# Reshaping a nanobody against a glucose transporter's EIIB domain

The starting design is a 118-residue nanobody, modelled against strands and loops of the EIIB type-1 domain of the PTS system glucose-specific EIIBCA component from Corynebacterium glutamicum.

Target: MASKLTTTSQHILENLGGPDNITSMTHCATRLRFQVKDQSIVDQQEIDSDPSVLGVVPQGSTGMQVVMGGSVANYYQEILKLDGMKHFA

Starting design: QVQLVESGGGLVQPGGSLRLSCAASGFDIGASAFTWVRQAPGKGPEWIAVILEGYKPFRTDSTKGRFTISRDNAKNTLYLQMTSLKPEDTALYYCAKENEDDDEDLYRGPGTQVTVSS

Predicted structure:
């Protein structure tokens, strides 16, 4: 079975519109911080439905923060391993 | 300098209530992101709430409906109101502020112990 770390990471990326929609990715202690090409294709409600996600916060016209609480660095690194995301490393 | 000091912990019976405080100094809590974290003996930390300016507090499902988060900007203090406490809530509770200079680091207080036991 896929780990919670892997499953949640894939679910977040898919519902952000996939790697082609991501222009940058960073994190802080509690949040993943994305810039996206098109905010309108982000399914915020679907991301928020994951038990590991505490909330989703749009920021300006292109920003999207995913509030994870703890283990954010592990989610960040897991997302970097996904197809199409390795160039953000 | 940034300092956070938690208080209000103690020993309570199951079903009881406690109000934890996190008094902040060296910065204005109104412009900062915060988290409440608990750590039970022998377990990893559990982030139970994230508080961002302009948004209702974000909480884990395990404490939803039992823990209420608020802040009082005039007193520069965060609060965690806990109700319907269970033995599983026994932990060291601390608040933390993000370190803007290190994205993996938090400024945290020493914590306040909550023990729920009959």
């Amino acid at each position: 079975m896929a780990s919670k770390l892997t499953t949640t990471s894939q679910h977040i990326l898919e519902n952000l519109g996939g790697p082609d929609n991501i222009t940058s990715m960073t994190h802080c202690a509690t949040r993943l911080r994305f810039q996206v090409k098109d905010q309108s294709i982000v399914d915020q409600q679907e991301i928020d439905s994951d038990p590991s996600v505490l909330g989703v916060v749009p920021q300006g016209s292109t920003g999207m923060q995913v509030v994870m609480g703890g283990s954010v660095a592990n989610y960040y690194q897991e997302i970097l391993k996904l197809d199409g995301m390795k160039h953000f490393a | 300098q940034v300092q956070l000091v938690e208080s209000g912990g103690g020993l309570v019976q199951p079903g009881g209530s406690l109000r934890l405080s996190c008094a902040a100094s060296g910065f204005d809590i109104g412009a900062s992101a915060f988290t409440w974290v608990r750590q039970a003996p022998g377990k990893g930390p559990e982030w139970i709430a994230v508080i961002l300016e302009g948004y209702k507090p974000f909480r884990t499902d395990s404490t939803k409906g039992r823990f209420t988060i608020s802040r009082d900007n005039a007193k520069n203090t965060l609060y965690l109101q806990m109700t319907s406490l269970k033995p599983e809530d026994t932990a060291l509770y601390y608040c933390a502020k993000e370190n803007e200079d290190d994205d993996e680091d938090l400024y945290r207080g020493p914590g306040t112990q909550v023990t729920v036991s009959s």

Numbering runs sequentially along each chain, following no antibody scheme. Target residues are labelled as such, and all others belong to the nanobody.

Framework Trp47 rests on target Thr30, Gly69 and Gly70. In CDR2, Val50 meets target Thr30 and Val67, Leu52 meets target Arg31, and Tyr55 meets target Val57, while Phe58 covers target Leu54, Gly55, Val57 and Val67.

In CDR3, Glu98 lies against target Cys28, hydrogen-bonds to target Thr30 and forms a salt bridge with target Arg31. Asp103 sits on target His27 and Cys28 and shares a backbone hydrogen bond with target Ala29, which Leu106 also touches.

Every structure and every effect on binding here comes from computation, not experiment. Each candidate is built on and compared with the baseline, the best design so far.

## Asp102Ser+Asp103Pro

Q: What does Asp102Ser+Asp103Pro do to predicted affinity?

A: It leaves it about the same, so the baseline stays. Position 102 has no lasting contact either way. Pro103 keeps target Cys28 but loses target His27 and the bond to target Ala29. Trp47 gains a backbone hydrogen bond with target Gly69, which may compensate.

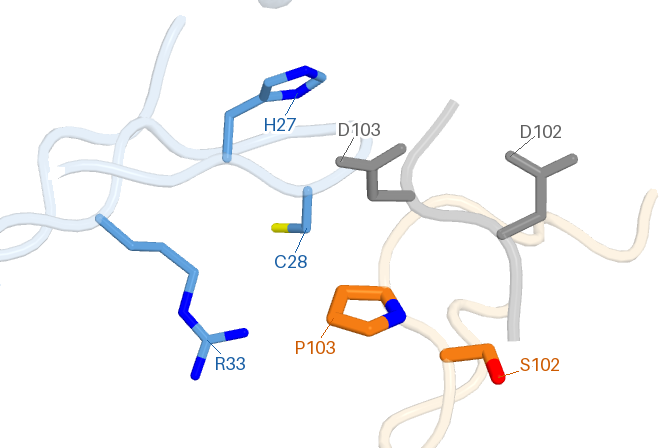
Asp102Ser+Asp103Pro beside target His27, Cys28 and Arg33, with old side chains gray, new ones orange and target residues blue. Dashes in these pictures mark polar contacts in a single prediction; the text follows the consensus of the predictions, so the two can differ.

## Asp101Gly+Asp103Pro

Q: Consider Asp101Gly+Asp103Pro. Does it raise, lower or preserve modelled binding?

A: It roughly preserves it, and is not kept. Neither residue at 101 engages the target steadily, and Pro103 retains the aspartate's contacts, suggesting that they need no negative charge. Leu52 reaches target Val57 and Glu104 reaches target His27, without evident benefit.

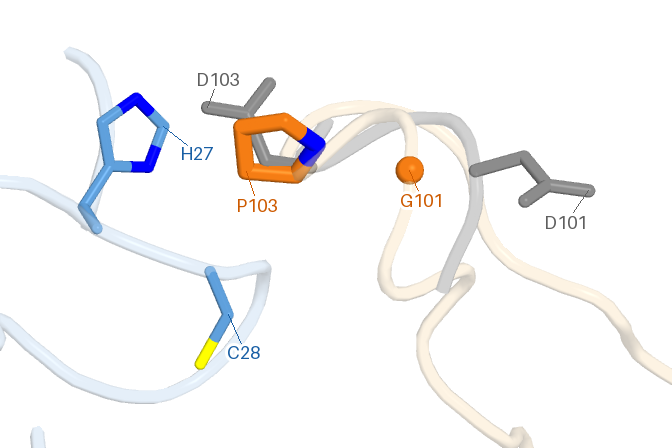
Asp101Gly+Asp103Pro with target His27 and Cys28.

## Ala31Asp+Asp103Pro

Q: Assume Ala31Asp+Asp103Pro is introduced. Is binding predicted to drop?

A: No, it is predicted to stay about level, and the baseline stands. CDR1 position 31 makes no regular contact before or after. Pro103 holds target Cys28 and the bond to target Ala29 but releases target His27, which Glu104 now touches and hydrogen-bonds to.

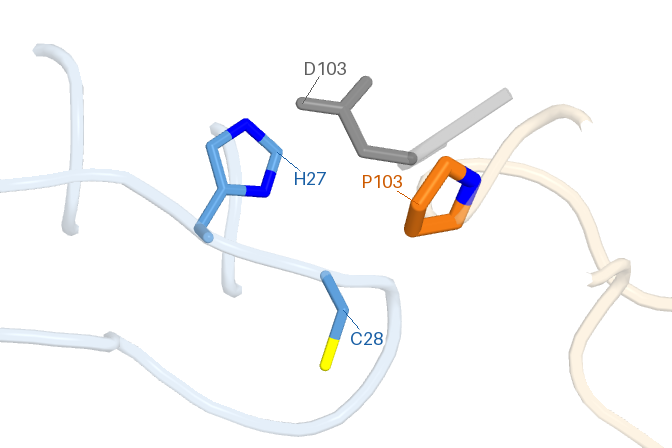
Asp103Pro with target His27 and Cys28.

## Asp103Pro+Glu104Gly

Q: Where does Asp103Pro+Glu104Gly stand relative to the baseline?

A: About level in predicted binding, so it is set aside. Pro103 only grazes target His27 and Cys28, and position 104 remains marginal. Glu98 gains a salt bridge with target Arg33 while Phe58 loses target Val57, so gains and losses may cancel.

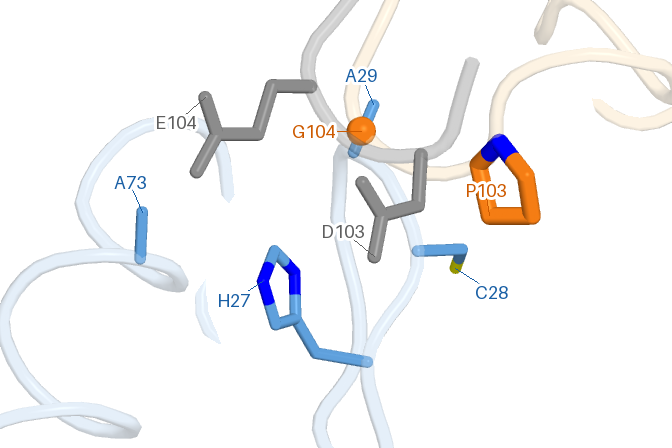
Asp103Pro+Glu104Gly with target His27, Cys28, Ala29 and Ala73.

## Asp28Thr+Gly30Ser+Tyr55Gly+Asp103Ser

Q: What is Asp28Thr+Gly30Ser+Tyr55Gly+Asp103Ser likely to do to binding?

A: Little change is predicted, and none of it carries forward. Positions 28 and 30 have no stable contacts. Gly55 gives up target Val57, but Leu52 takes it over, and Glu53 pairs with the positive target Arg31. Ser103 keeps target His27 and the backbone bond to target Ala29, and Glu104 adds a hydrogen bond to that histidine.

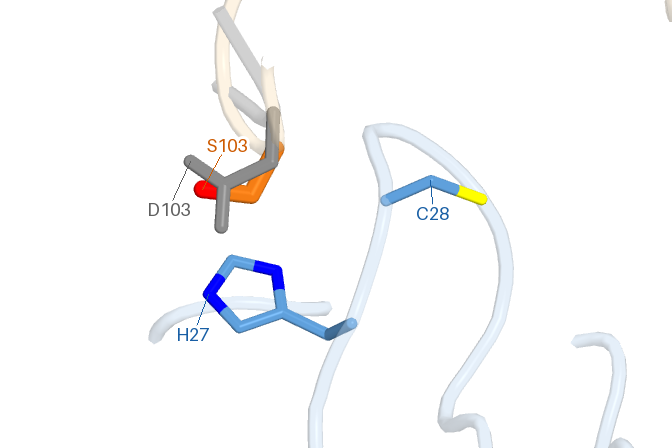
Asp103Ser with target His27 and Cys28.

## Tyr55Gly+Asp103Ser

Q: What does Tyr55Gly+Asp103Ser alone do to computed affinity?

A: It leaves it much as it was, and the baseline holds. Losing the tyrosine's contact again coincides with a salt bridge from Glu53 to target Arg31. Ser103 merely brushes the target, perhaps offset by Asp102 settling on target Thr26 and Glu104 on target His27.

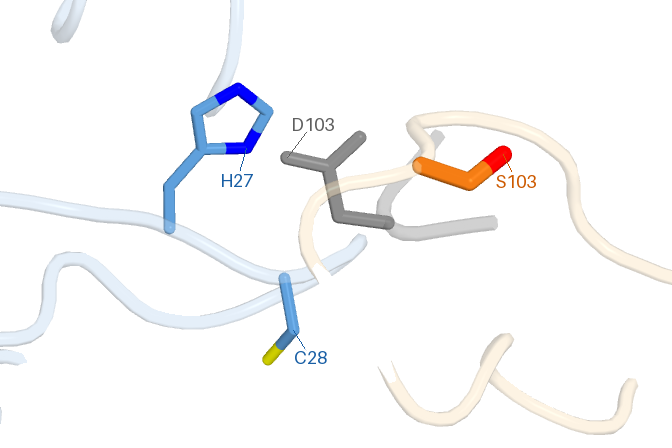
Asp103Ser in this candidate, beside target His27 and Cys28.

## Tyr55Gly+Phe58Leu+Asp103Ser

Q: Consider Tyr55Gly+Phe58Leu+Asp103Ser. Does it raise, lower or preserve predicted binding?

A: It lowers it slightly, and is dropped. Only Phe58Leu separates it from the previous candidate. Leucine may cover the hydrophobic patch around target Leu54 and Val67 less well than a flat aromatic ring, but the modelled placement is too uncertain to show the new contacts.

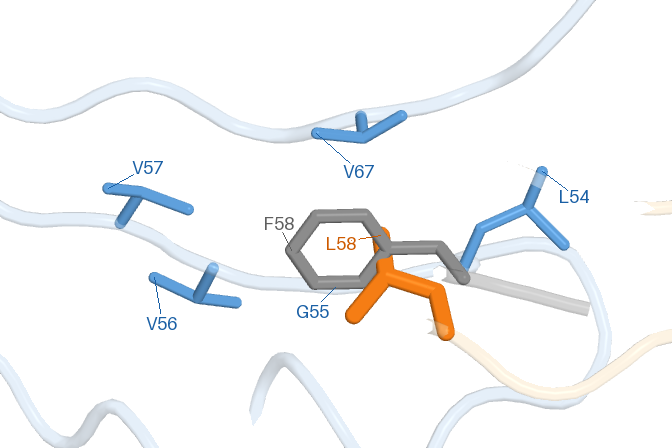
Phe58Leu with target Leu54, Gly55, Val56, Val57 and Val67.

## Asp102Ser+Asp103Pro+Asp105Tyr+Leu106Ala

Q: Assume Asp102Ser+Asp103Pro+Asp105Tyr+Leu106Ala is introduced. Is binding predicted to drop?

A: No, it is predicted to rise, and this becomes the baseline. Tyr105 lies against target Ala29, which Asp105 only skimmed, while Ala106 withdraws from it. A ring plausibly suits that methyl group better than a carboxylate does. Ser102 brushes the same loop, and Pro103 rests on target His27.

Elsewhere, Glu100 gains a salt bridge with target Arg33 and Trp47 reaches target Leu54, though Val50 and Phe58 lose some packing. The first two replacements made no clear difference as a pair, which points to the last two or to the combination.

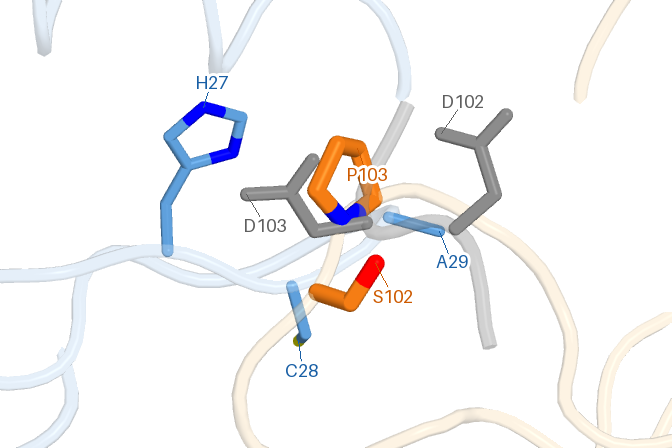
Asp102Ser+Asp103Pro with target His27, Cys28 and Ala29.

## Lys56Gln+Asn99Ala+Asp101Gly

Q: Where does Lys56Gln+Asn99Ala+Asp101Gly stand relative to the baseline?

A: Behind it in predicted binding, so it is discarded. Positions 56 and 99 have little or no contact either way. In this baseline Asp101 forms a salt bridge with target Arg33, which glycine cannot make. Glu100 also loses a salt bridge with target Arg31 and a backbone hydrogen bond to target Arg33. Loosening the hold on these arginines may outweigh Ser102's new backbone bond with target His27.

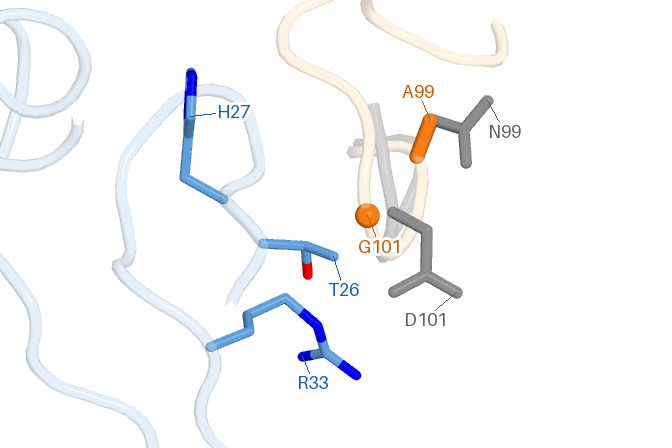
Asn99Ala+Asp101Gly with target Thr26, His27 and Arg33.

## Tyr55Gly+Lys56Gln

Q: What is Tyr55Gly+Lys56Gln likely to do to binding?

A: It is predicted to enhance it greatly, and both replacements join the baseline. The tyrosine's contact with target Val57 disappears, Phe58 regains that valine, and Gln56 grazes it. Glu53 takes over from Glu100 in pairing with target Arg31.

Glycine may let CDR2 bring Glu53 toward the arginine. Yet the same bridge accompanies Tyr55Gly in earlier candidates without a gain, so the contacts do not explain the size of this effect. Gln56 or the altered CDR3 may matter.

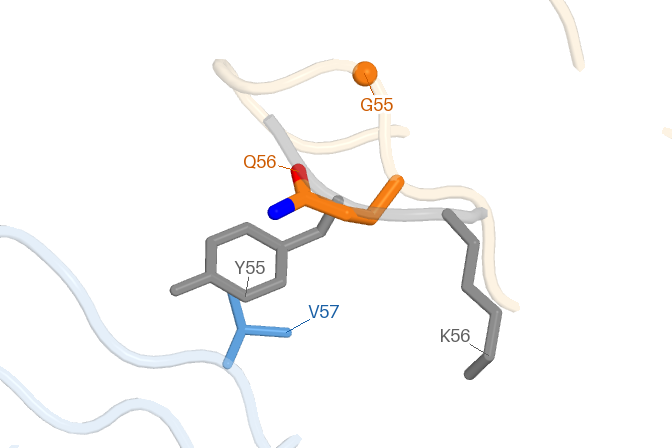
Tyr55Gly+Lys56Gln near target Val57, with the old binder laid onto the new pose.

## Gly30Ser+Ala33Gly+Asp101Gly

Q: What does Gly30Ser+Ala33Gly+Asp101Gly do to predicted affinity?

A: It raises it, and all three carry forward. Position 30 has no lasting contact, and 33 still only skims target Arg31. Gly101 trades contact with target Thr26 and the salt bridge with target Arg33 for a backbone hydrogen bond with target His27. Glu98 gains target Cys28 and a bond to the backbone of target Thr30, while Phe58 and Pro103 shed some packing.

Glycine's flexibility may help CDR3 lie along the target strand. Since Asp101Gly also appears in a losing candidate, any benefit seems to depend on context.

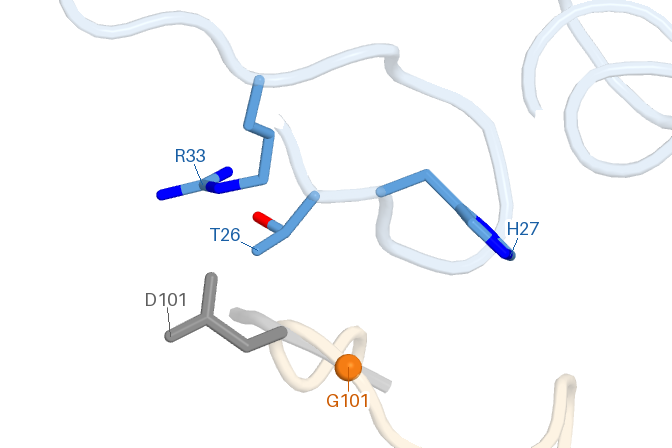
Asp101Gly with target Thr26, His27 and Arg33.

## Asp28Thr+Ala31Asp+Asn99Ala

Q: Consider Asp28Thr+Ala31Asp+Asn99Ala. Does it raise, lower or preserve computed binding?

A: It roughly preserves it, leaving the baseline unchanged. The CDR1 positions remain disengaged and 99 stays peripheral. Glu98 gains a bond to the backbone of target Ala29, possibly balancing the packing that it and Glu100 lose.

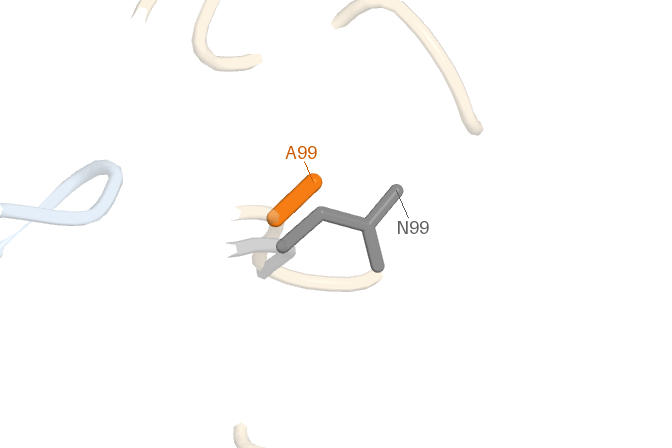
Asn99Ala, with no target residue close enough to draw.

## Ser32Gly+Gly54Asn

Q: Assume Ser32Gly+Gly54Asn is introduced. Is binding predicted to drop?

A: No, it is predicted to stay about level, and neither is kept. Position 32 has no regular partner, and Asn54 only brushes target Val57. Phe58 recovers that valine and Glu100 pairs with target Arg31, but Gly101 loses its bond with target His27 and Glu98 leaves target Cys28, apparently an even trade.

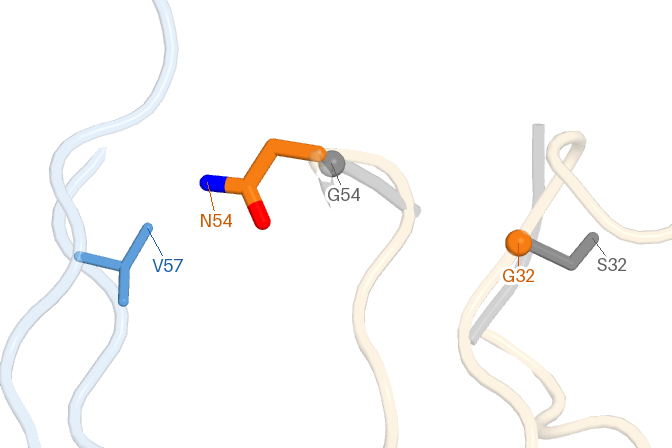
Ser32Gly+Gly54Asn with target Val57.

## Gly33Ala+Phe34Met+Gly54Asn

Q: Where does Gly33Ala+Phe34Met+Gly54Asn stand relative to the baseline?

A: Behind it in modelled binding, so the baseline remains. Ala33 skims target Arg31 as glycine did, Asn54 grazes target Val57, and position 34 makes no stable contact. Despite some gains elsewhere, Trp47 loses target Gly70, Val50 loses target Thr30 and Glu98 loses target Cys28. This suggests an indirect shift that cannot be assigned to one replacement.

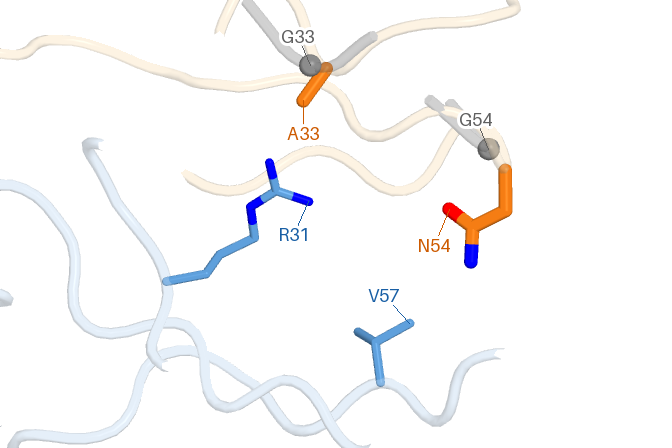
Gly33Ala+Gly54Asn with target Arg31 and Val57.

## Pro57Ala+Asn99Ala

Q: What is Pro57Ala+Asn99Ala likely to do to binding?

A: It is expected to diminish it, and is not adopted. Neither position holds the target firmly, and contacts elsewhere are only gained, so they do not explain the decline. Asn99Ala appears in a level candidate on this same baseline, hinting that Pro57 matters, perhaps by stiffening the backbone beside Phe58.

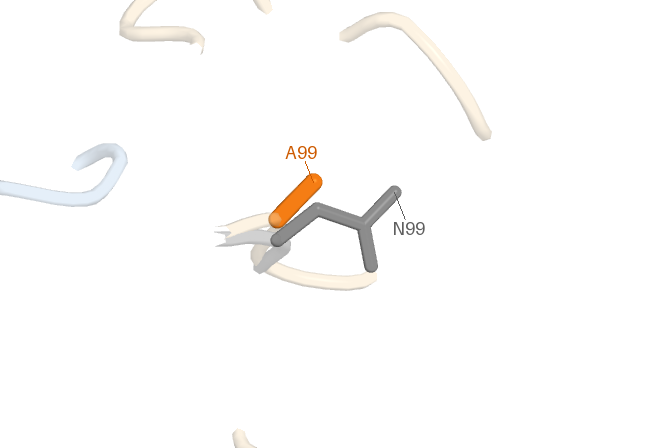
Asn99Ala, with no target residue near enough to appear.

## Ala31Asp+Phe34Met+Asn99Glu+Glu104Gly

Q: What does Ala31Asp+Phe34Met+Asn99Glu+Glu104Gly do to predicted affinity?

A: It leaves it about the same, and the baseline stays. Positions 31 and 34 remain disengaged, and Glu99 only skims target His27 and Cys28, as asparagine did. Gly104 loosens the contact with target Ala29 and Glu100 slips off target Thr26, suggesting that this packing is dispensable here.

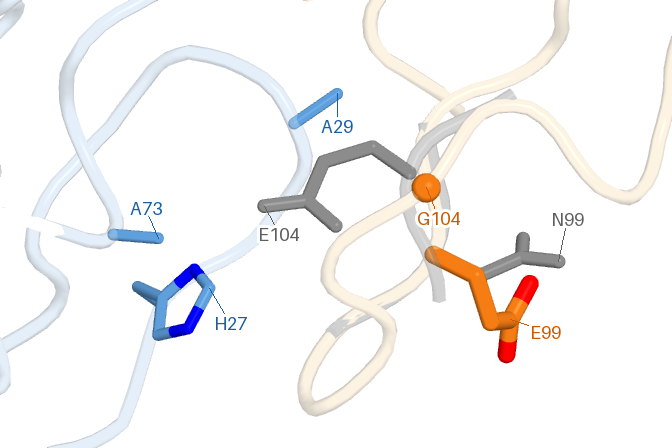
Asn99Glu+Glu104Gly with target His27, Ala29 and Ala73.

## The best design and what this target wants

The best design carries Gly30Ser+Ala33Gly+Tyr55Gly+Lys56Gln+Asp101Gly+Asp102Ser+Asp103Pro+Asp105Tyr+Leu106Ala. It is predicted to bind far better than the start, with a confidently modelled interface.

Final design: QVQLVESGGGLVQPGGSLRLSCAASGFDISASGFTWVRQAPGKGPEWIAVILEGGQPFRTDSTKGRFTISRDNAKNTLYLQMTSLKPEDTALYYCAKENEGSPEYAYRGPGTQVTVSS

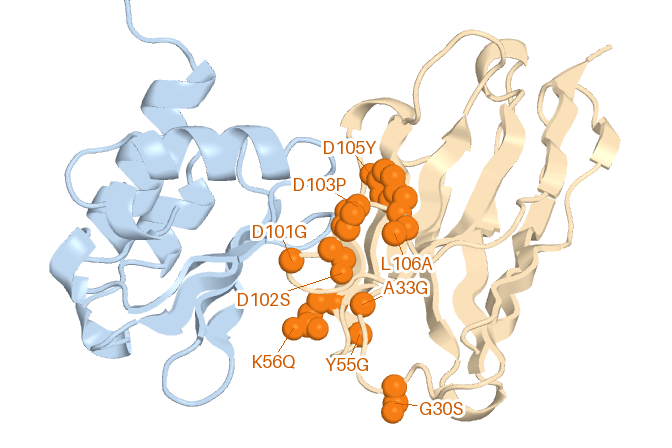
The final complex, with the target pale blue, the binder pale orange and side chains that differ from the start as orange spheres.

The predictions favor aromatic and aliphatic side chains over the patch around target Thr30, Leu54, Val57 and Val67, supplied by Trp47, Val50, Leu52 and Phe58. They favor acids facing the arginines: Glu53 and Glu98 for target Arg31, and Glu100 for target Arg33. Of these binder positions only 58 is ever replaced, so the other roles are inferred from contacts.

Within the combinations tried, the predictions also favor glycine at 55 beside Gln56, glycine at 101 with its backbone bonded to target His27, and tyrosine at 105 against target Ala29, beside a small Ala106.

They argue against removing an arginine's acidic partner without compensation, against Gly33Ala+Phe34Met+Gly54Asn together and, tentatively, against replacing Pro57 or shrinking Phe58. The same replacement can appear in both gains and losses, so each is best judged alongside its neighbors.